The nanobody covers a patch of short strands and loops on acyl-[acyl-carrier-protein]--UDP-N-acetylglucosamine O-acyltransferase from Enterobacterales, where exposed phenylalanines and valines lie among polar and acidic residues. All structures described here are computer models, and every effect on binding is predicted from them rather than measured.

Target sequence: MIDPTATIHPSSVIEEGAIIGARVHIGPFCFIGANVEIGEGTVLKSHVVVNGHTRIGKDNQIYQFASIGEVNQDLKICR

Starting nanobody: EVQLLESGGGLVQPGGSLRLSCAASGRNFIIIAMGWFRQAPGKGREFVATIKWRSGSTYYGDSVKGRFTISRDNSKNTAYLQMNSLRAEDTAVYYCAARVRLLIGDSPGPVEIYWGQGTQVTVSS

A model of the two together, with the target as the first chain:
Amino acid sequence: MIDPTATIHPSSVIEEGAIIGARVHIGPFCFIGANVEIGEGTVLKSHVVVNGHTRIGKDNQIYQFASIGEVNQDLKICR
Amino acid sequence: EVQLLESGGGLVQPGGSLRLSCAASGRNFIIIAMGWFRQAPGKGREFVATIKWRSGSTYYGDSVKGRFTISRDNSKNTAYLQMNSLRAEDTAVYYCAARVRLLIGDSPGPVEIYWGQGTQVTVSS
Repeated sequence: MIDPTATIHPSSVIEEGAIIGARVHIGPFCFIGANVEIGEGTVLKSHVVVNGHTRIGKDNQIYQFASIGEVNQDLKICR
Repeated sequence: EVQLLESGGGLVQPGGSLRLSCAASGRNFIIIAMGWFRQAPGKGREFVATIKWRSGSTYYGDSVKGRFTISRDNSKNTAYLQMNSLRAEDTAVYYCAARVRLLIGDSPGPVEIYWGQGTQVTVSS
């Protein structure tokens, strides 16, 4: 389920089953696994990998090189 | 475990060409995509090009579109970046990246990104 307001670079892969919230931005070369949920307004810069059963909350900023597994991420991540 | 071996960098005059190579080696992985990023001094790492491994679909950063061409040889687990019409602003360290699915036994494991050591490209008269 990908919200139509999300912007996803075509080089990124979103596995079927992932939930992408409103106004999410996903930069190039990212991977989002099937059991991942990304809350609205969150930005993935580039080459971010999210695996496992993972929920990322609203309005987060996930910087380059991040590799996120089976952990609930409800905190704002600033770099 | 995956290792990326890069080659092909160097010094070239403006308007010239270079070809970069990146070979993936190791066991127990499936390549999903390969590509290049570049980093000029004092700058962040910039997306250059990627090729999806199975489909062959290619994607390019705006600054290199029309000048660079990415390709692959599936039998050698190798990606190539043909860089034409080079400009001074293309000067950077070019990093090969591979997005892979690791295998745990016969079962699919996590997806990971592996990086090469970087290859210097210098465009100068």

Numbering runs sequentially along each chain and follows no antibody scheme. Target F29 is central, surrounded by binder A33, F37, T50, A97, R99 and I113. The binder's CDR2 meets the target loop around P10 and S11, its CDR3 reaches target E15, F31 and N51, and its framework covers target H47 and F65. Each variant introduces binder changes into the reference, the best design up to that point, which is initially the starting nanobody.

## Variant 1: R101Y/V111L

R101Y/V111L, in CDR3, greatly reduces predicted binding. In the reference, R101 forms a salt bridge with target E15, while V111 rests against target F31 and hydrogen-bonds through its backbone to target N51. Tyrosine removes the charge and leucine adds bulk. Either could be costly, but the variant cannot be placed reliably on the target, so its contacts are unknown.

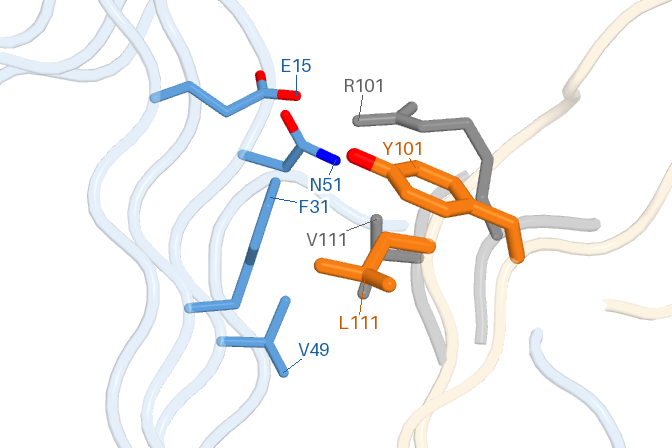
R101Y/V111L near target E15, F31 and N51, with old side chains in gray, new ones in orange and target residues in blue. The close-ups each come from a single predicted structure, whose polar contacts are dashed; the description keeps to bonds found in a majority of the models.

## Variant 2: A97G/V111I

With A97G/V111I, predicted affinity decreases sharply. Glycine removes the CDR3 methyl group that touches target F29, and isoleucine enlarges the side chain beside target F31. No dependable model of the complex emerges, leaving a cavity at one site and crowding at the other as possible explanations.

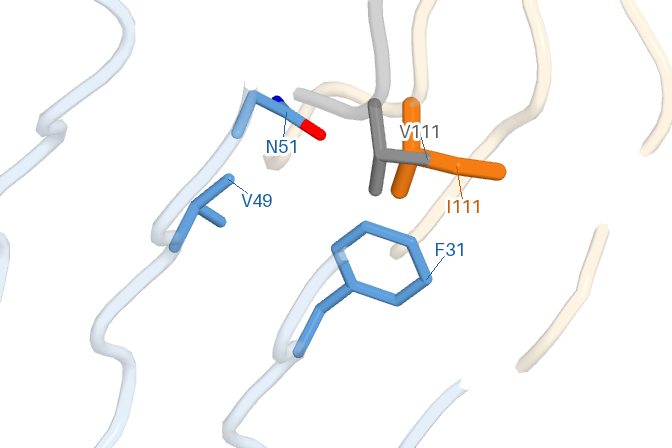
V111I beside target F31, V49 and N51.

## Variant 3: Y59R

The single change Y59R strongly reduces predicted binding. The CDR2 tyrosine lies against target P10 and S11, whereas the arginine variant has no well-defined binding position. A long, charged side chain probably suits this uncharged stretch of loop poorly.

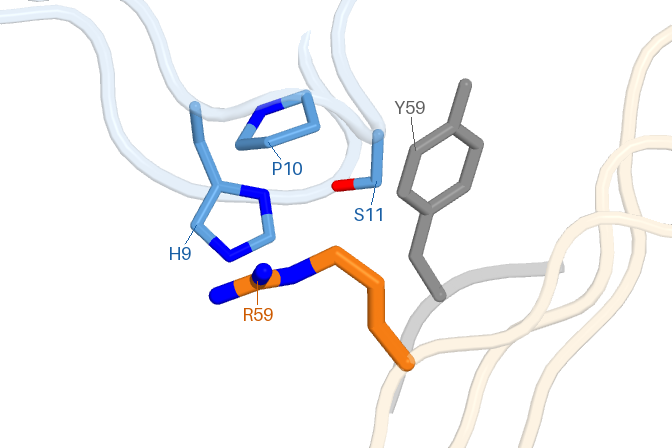
Y59R next to target H9, P10 and S11.

## Variant 4: R99L/V100A

R99L/V100A greatly improves predicted binding and becomes the reference. In CDR3, R99 hydrogen-bonds to the backbone of target S11 and F29 and touches target V13 and F29. Leucine gives up those bonds and settles against the target's F29 and F31 rings. Elsewhere, binder I32 and F47 gain contact with target V13 and S11, respectively, while binder A33 and I113 leave target F29 and binder Y59 leaves target S11.

Removing a charge from a hydrophobic patch plausibly outweighs these losses. Position 100 makes no persistent contact before or after, but its contribution cannot be separated.

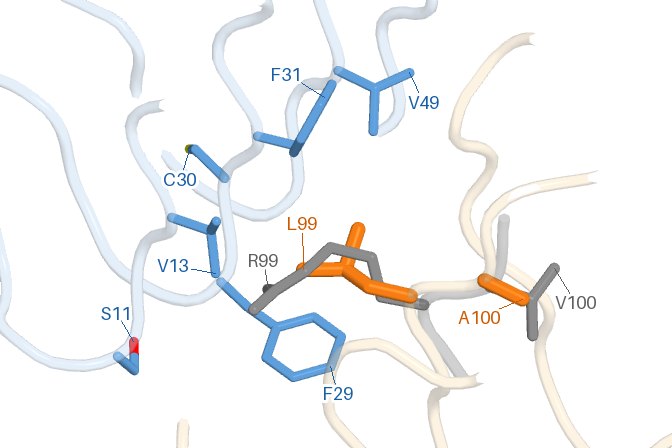
R99L/V100A with target S11, V13, F29 and F31.

## Variant 5: T50F/P110L

Predicted affinity decreases steeply with T50F/P110L. In CDR2, phenylalanine keeps threonine's contacts with target S11 and F29 and adds target P10, but binder K52 loses its hydrogen bond to that proline's backbone and its contact with target S11. CDR3 position 110 touches target N51 as either residue. The large ring may push the lysine off the loop, although losing proline's rigidity could also matter.

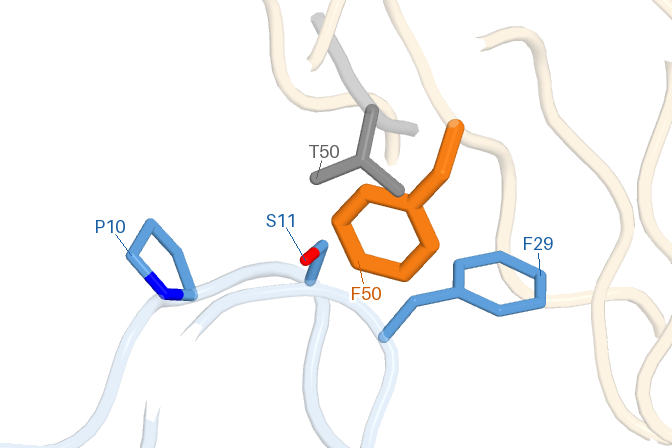
T50F among target P10, S11 and F29.

## Variant 6: K52Y/A97F

K52Y/A97F leaves predicted binding much reduced. In the reference, K52 hydrogen-bonds to the backbone of target P10 and S12, and A97 sits against target F29. Aromatic rings may be too large for these sites, but the modelled complex is too uncertain to show where they go.

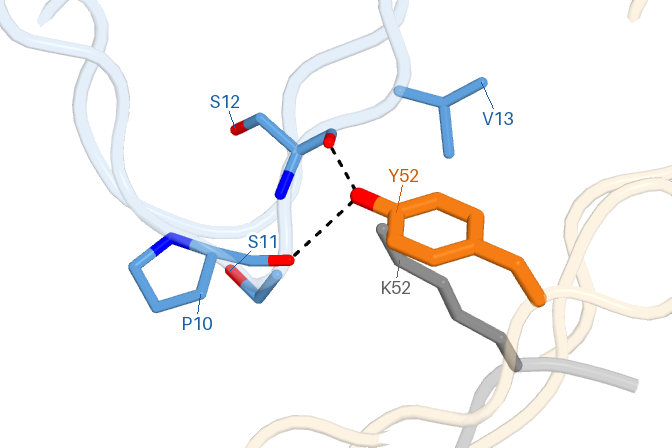
K52Y by the target loop from P10 to V13.

## Variant 7: L99M/D106G

L99M/D106G increases predicted affinity, and both changes are carried forward. Methionine retains leucine's contacts with target F29 and F31 and extends to target V13 and C30. Binder A33 and I113 return to target F29, and binder Y59 to target S11. A flexible, unbranched chain seems to follow this hydrophobic surface more closely. CDR3 position 106 has no lasting contact as either residue, though glycine could act through the shape of the loop.

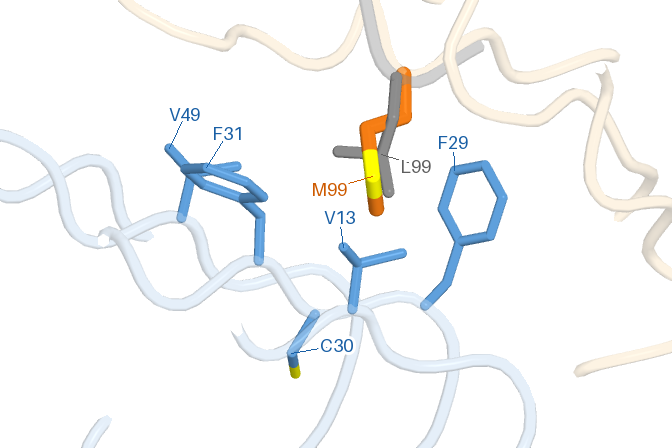
L99M with target V13, F29, C30 and F31.

## Variant 8: G35Y/Y59F

Predicted binding is greatly reduced by G35Y/Y59F. Where G35 in CDR1 only grazes target F29, tyrosine lies against it and hydrogen-bonds to the backbone of target S11. At position 59, phenylalanine keeps target P10 but trades target S11 for H9. Meanwhile, binder A33, F37 and R45 lose target F29, H47 and F65, respectively. The added bulk at 35 may lever the framework away, although neither change is tested alone.

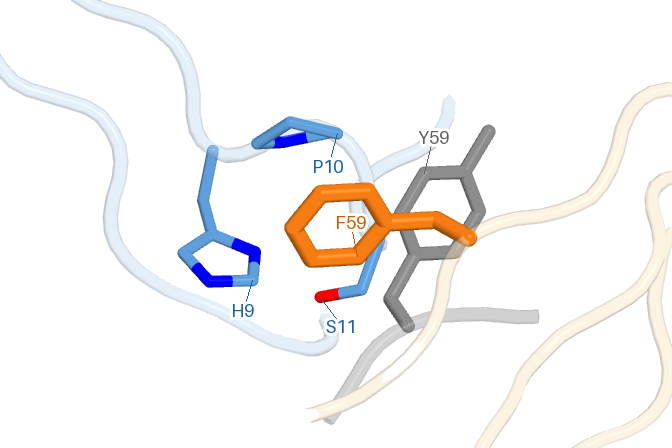
Y59F alongside target H9, P10 and S11.

## Variant 9: Y59V

Y59V improves predicted binding and joins the reference. Valine touches target P10 and S11 just as tyrosine does, and binder K52 loses its contact with target S11, so the contacts do not explain the gain. Together with Y59R, the result suggests that a compact, nonpolar side chain suits the surface beside the proline.

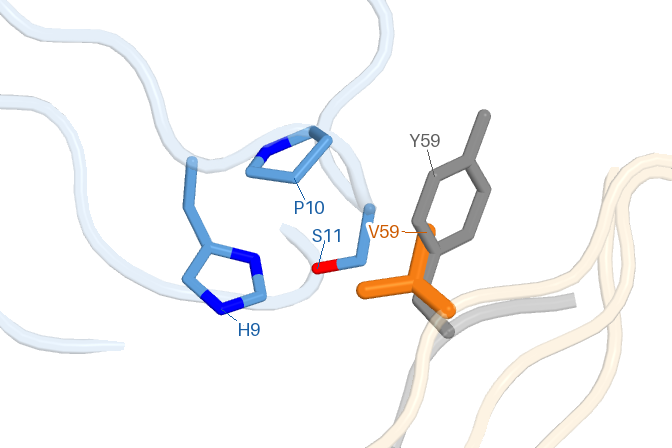
Y59V near target H9, P10 and S11.

## Variant 10: M34K/M99L

With M34K/M99L, predicted affinity decreases. Leucine keeps target F29 and F31 but no longer reaches target V13 or C30. Binder A33 also parts from target F29, and binder E112 loses a hydrogen bond to target S67. CDR1 position 34 hardly meets the target in either form, but it usually points into a nanobody's core, where lysine could carry its own cost.

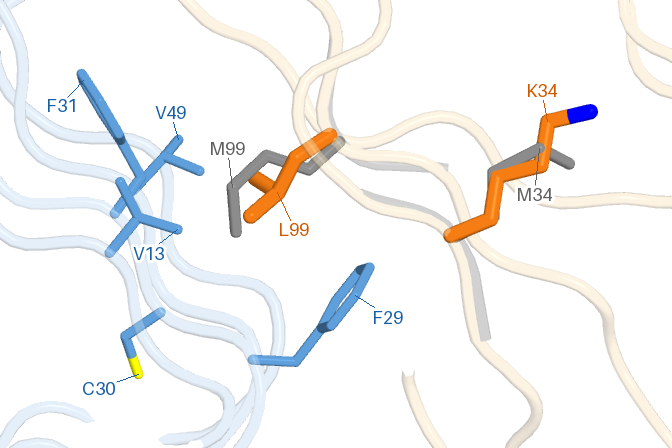
M34K/M99L with target V13, F29, C30 and F31.

## Variant 11: M99L/I104S

M99L/I104S reduces predicted binding. Leucine again gives up target V13 and C30, and binder A33 again leaves target F29. CDR3 position 104 has no regular partner on the target before or after. A similar loss with a different accompanying change points to methionine at 99 as the better fit.

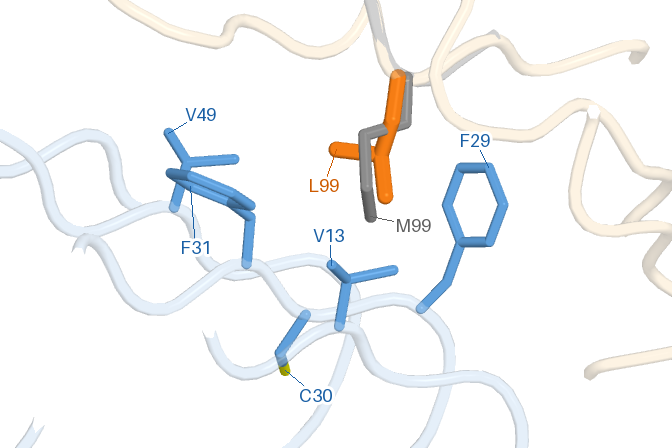
M99L beside target V13, F29, C30 and F31.

## Variant 12: I32L/M99S

A large decrease in predicted affinity follows I32L/M99S. Serine retains only target F29 from methionine's contacts, and CDR1 position 32 shifts from target V13 to F31. Neither position now covers the valine, and the small, polar serine probably leaves the hydrophobic patch poorly filled.

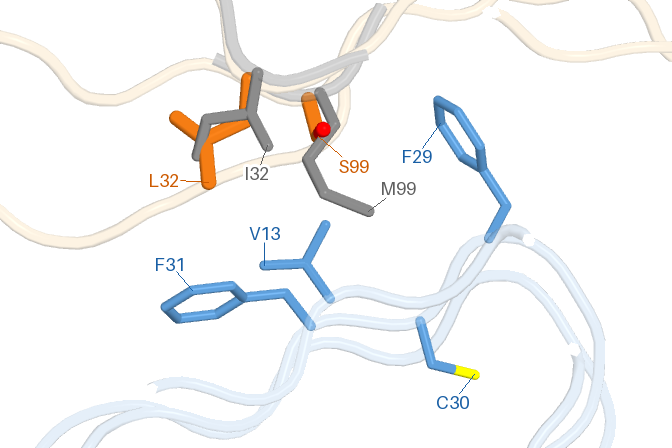
I32L/M99S with target V13, F29, C30 and F31.

## Variant 13: V59Y/M99L

V59Y/M99L, which restores two earlier residues, greatly reduces predicted binding. Tyrosine still meets target P10 and S11, and binder K52 regains target S11. However, position 99 loses target V13 and C30, binder I113 leaves target F29, and binder E112 no longer bonds to target S67. The drop exceeds those of the other M99L variants, consistent with a cost from each reversal.

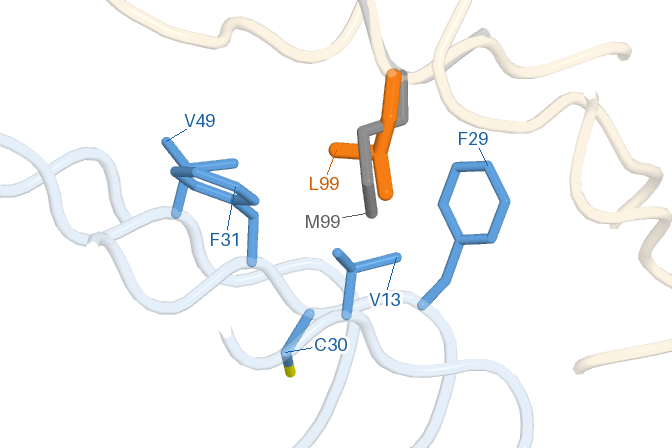
M99L near target V13, F29, C30 and F31.

## Variant 14: K52Q

Predicted binding is essentially unchanged by K52Q, so the reference keeps lysine. K52 hydrogen-bonds to the backbone of target P10 and touches target V13, whereas glutamine bonds to the backbone of target S11. A flexible hydrogen-bonding side chain appears sufficient here, even without a positive charge.

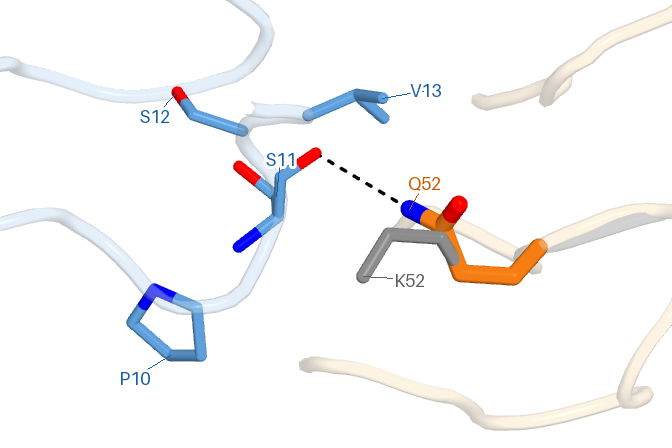
K52Q along target P10, S11, S12 and V13.

## Variant 15: A97R/R101K

A97R/R101K sharply decreases predicted affinity. Lysine at 101 preserves the salt bridge with target E15. Arginine at 97 replaces alanine's packing against target F29 with a hydrogen bond to its backbone and reaches target H47. Contacts rearrange widely: some appear, including binder F47 with target F29, while binder A33, R45 and F47 lose target F29, F65 and H9, respectively. Crowding by the arginine is the likelier cause, though it is not isolated.

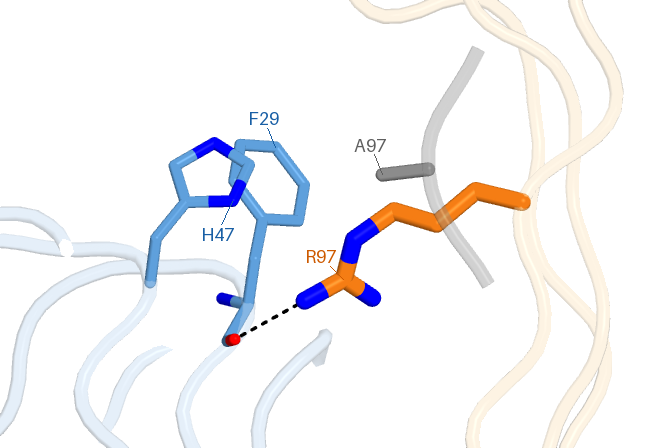
A97R next to target F29 and H47.

## Variant 16: M34Y/M99Y

With M34Y/M99Y, predicted binding is strongly reduced. Y99 hydrogen-bonds to the backbone of target F29, F31 and V48 and adds contact with target V49, but abandons target V13. Binder A33, E112 and I113 lose target F29, S67 and H47, respectively. Position 34 still only skims target F29. Either ring may distort the fit by more than the new hydrogen bonds can repay.

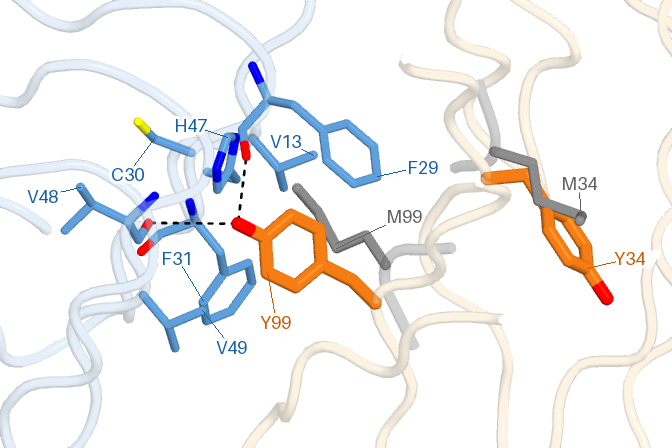
M34Y/M99Y with target V13, F29, F31, V48 and V49.

## Variant 17: V111A/E112P

V111A/E112P, in CDR3, decreases predicted affinity. Alanine keeps valine's contact with target F31 and its backbone bond to target N51, and binder I32 now also reaches target F31. Proline loses glutamate's hydrogen bond to target S67 and merely brushes target V49. That loss, a constrained backbone or the smaller side chain at 111 could each contribute.

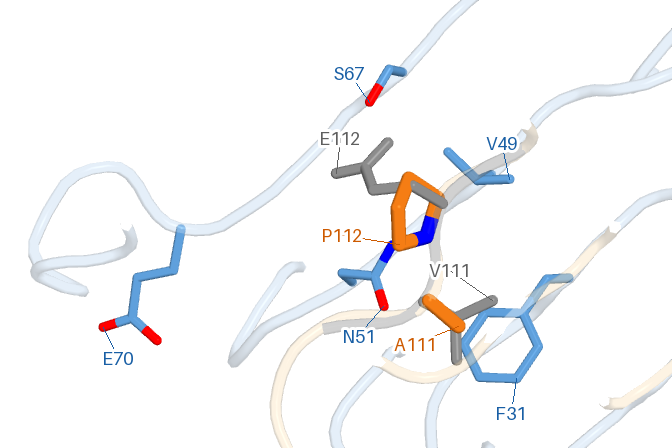
V111A/E112P near target F31, V49, N51 and S67.

## Variant 18: P110K/E112K

P110K/E112K leaves predicted binding about the same and is not retained. P110 touches target N51 and E70, and lysine keeps the former contact while forming a salt bridge with the latter. K112 loses the bond to target S67 and finds no stable replacement. The gain and loss may cancel, or both may matter little.

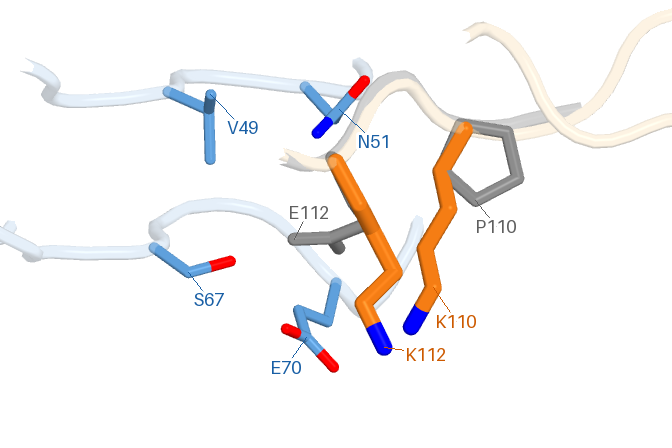
P110K/E112K with target N51, S67 and E70.

## The resulting design

The best design overall is variant 9, which carries Y59V/R99M/V100A/D106G relative to the start. Its predicted binding is greatly improved, and its interface is modelled with confidence.

Final nanobody: EVQLLESGGGLVQPGGSLRLSCAASGRNFIIIAMGWFRQAPGKGREFVATIKWRSGSTVYGDSVKGRFTISRDNSKNTAYLQMNSLRAEDTAVYYCAAMARLLIGGSPGPVEIYWGQGTQVTVSS

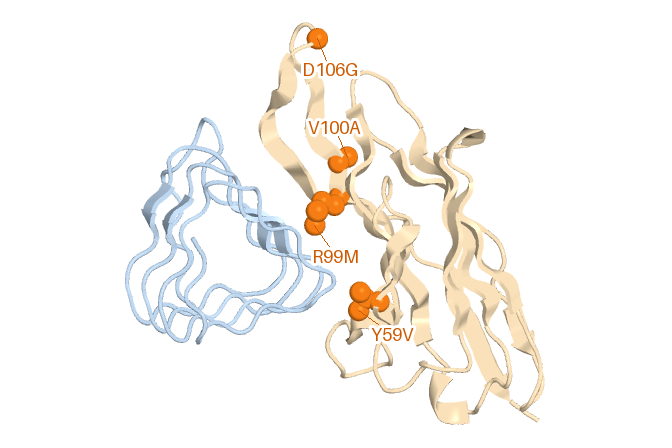
The whole final complex, with the target in pale blue, the binder in pale orange and side chains that differ from the start as orange spheres.

The predictions favor close, nonpolar coverage of target V13, F29, C30 and F31. Methionine at binder position 99 spans this patch and appears to suit it best among the residues tried, supported by binder I32, V111 and I113. Around target F29, they favor keeping binder G35, T50 and A97 small. Every variant that enlarges one of these fares much worse, as does the one that trims A97 to glycine, although each carries a second change.

At the target's P10 loop, the preferred binder residues are a compact valine at 59 and a flexible hydrogen-bond donor, lysine or glutamine, at 52. The best design also retains binder R101 opposite target E15, the backbone bond from binder V111 to target N51, and framework F37, R45 and W115 over target H47 and F65, though none is tested alone. Binder positions 110 and 112 tolerate a pair of lysines. The predictions argue against arginine at binder position 59, charged or polar residues at 99, and added bulk that gains local contacts while displacing the rest of the interface.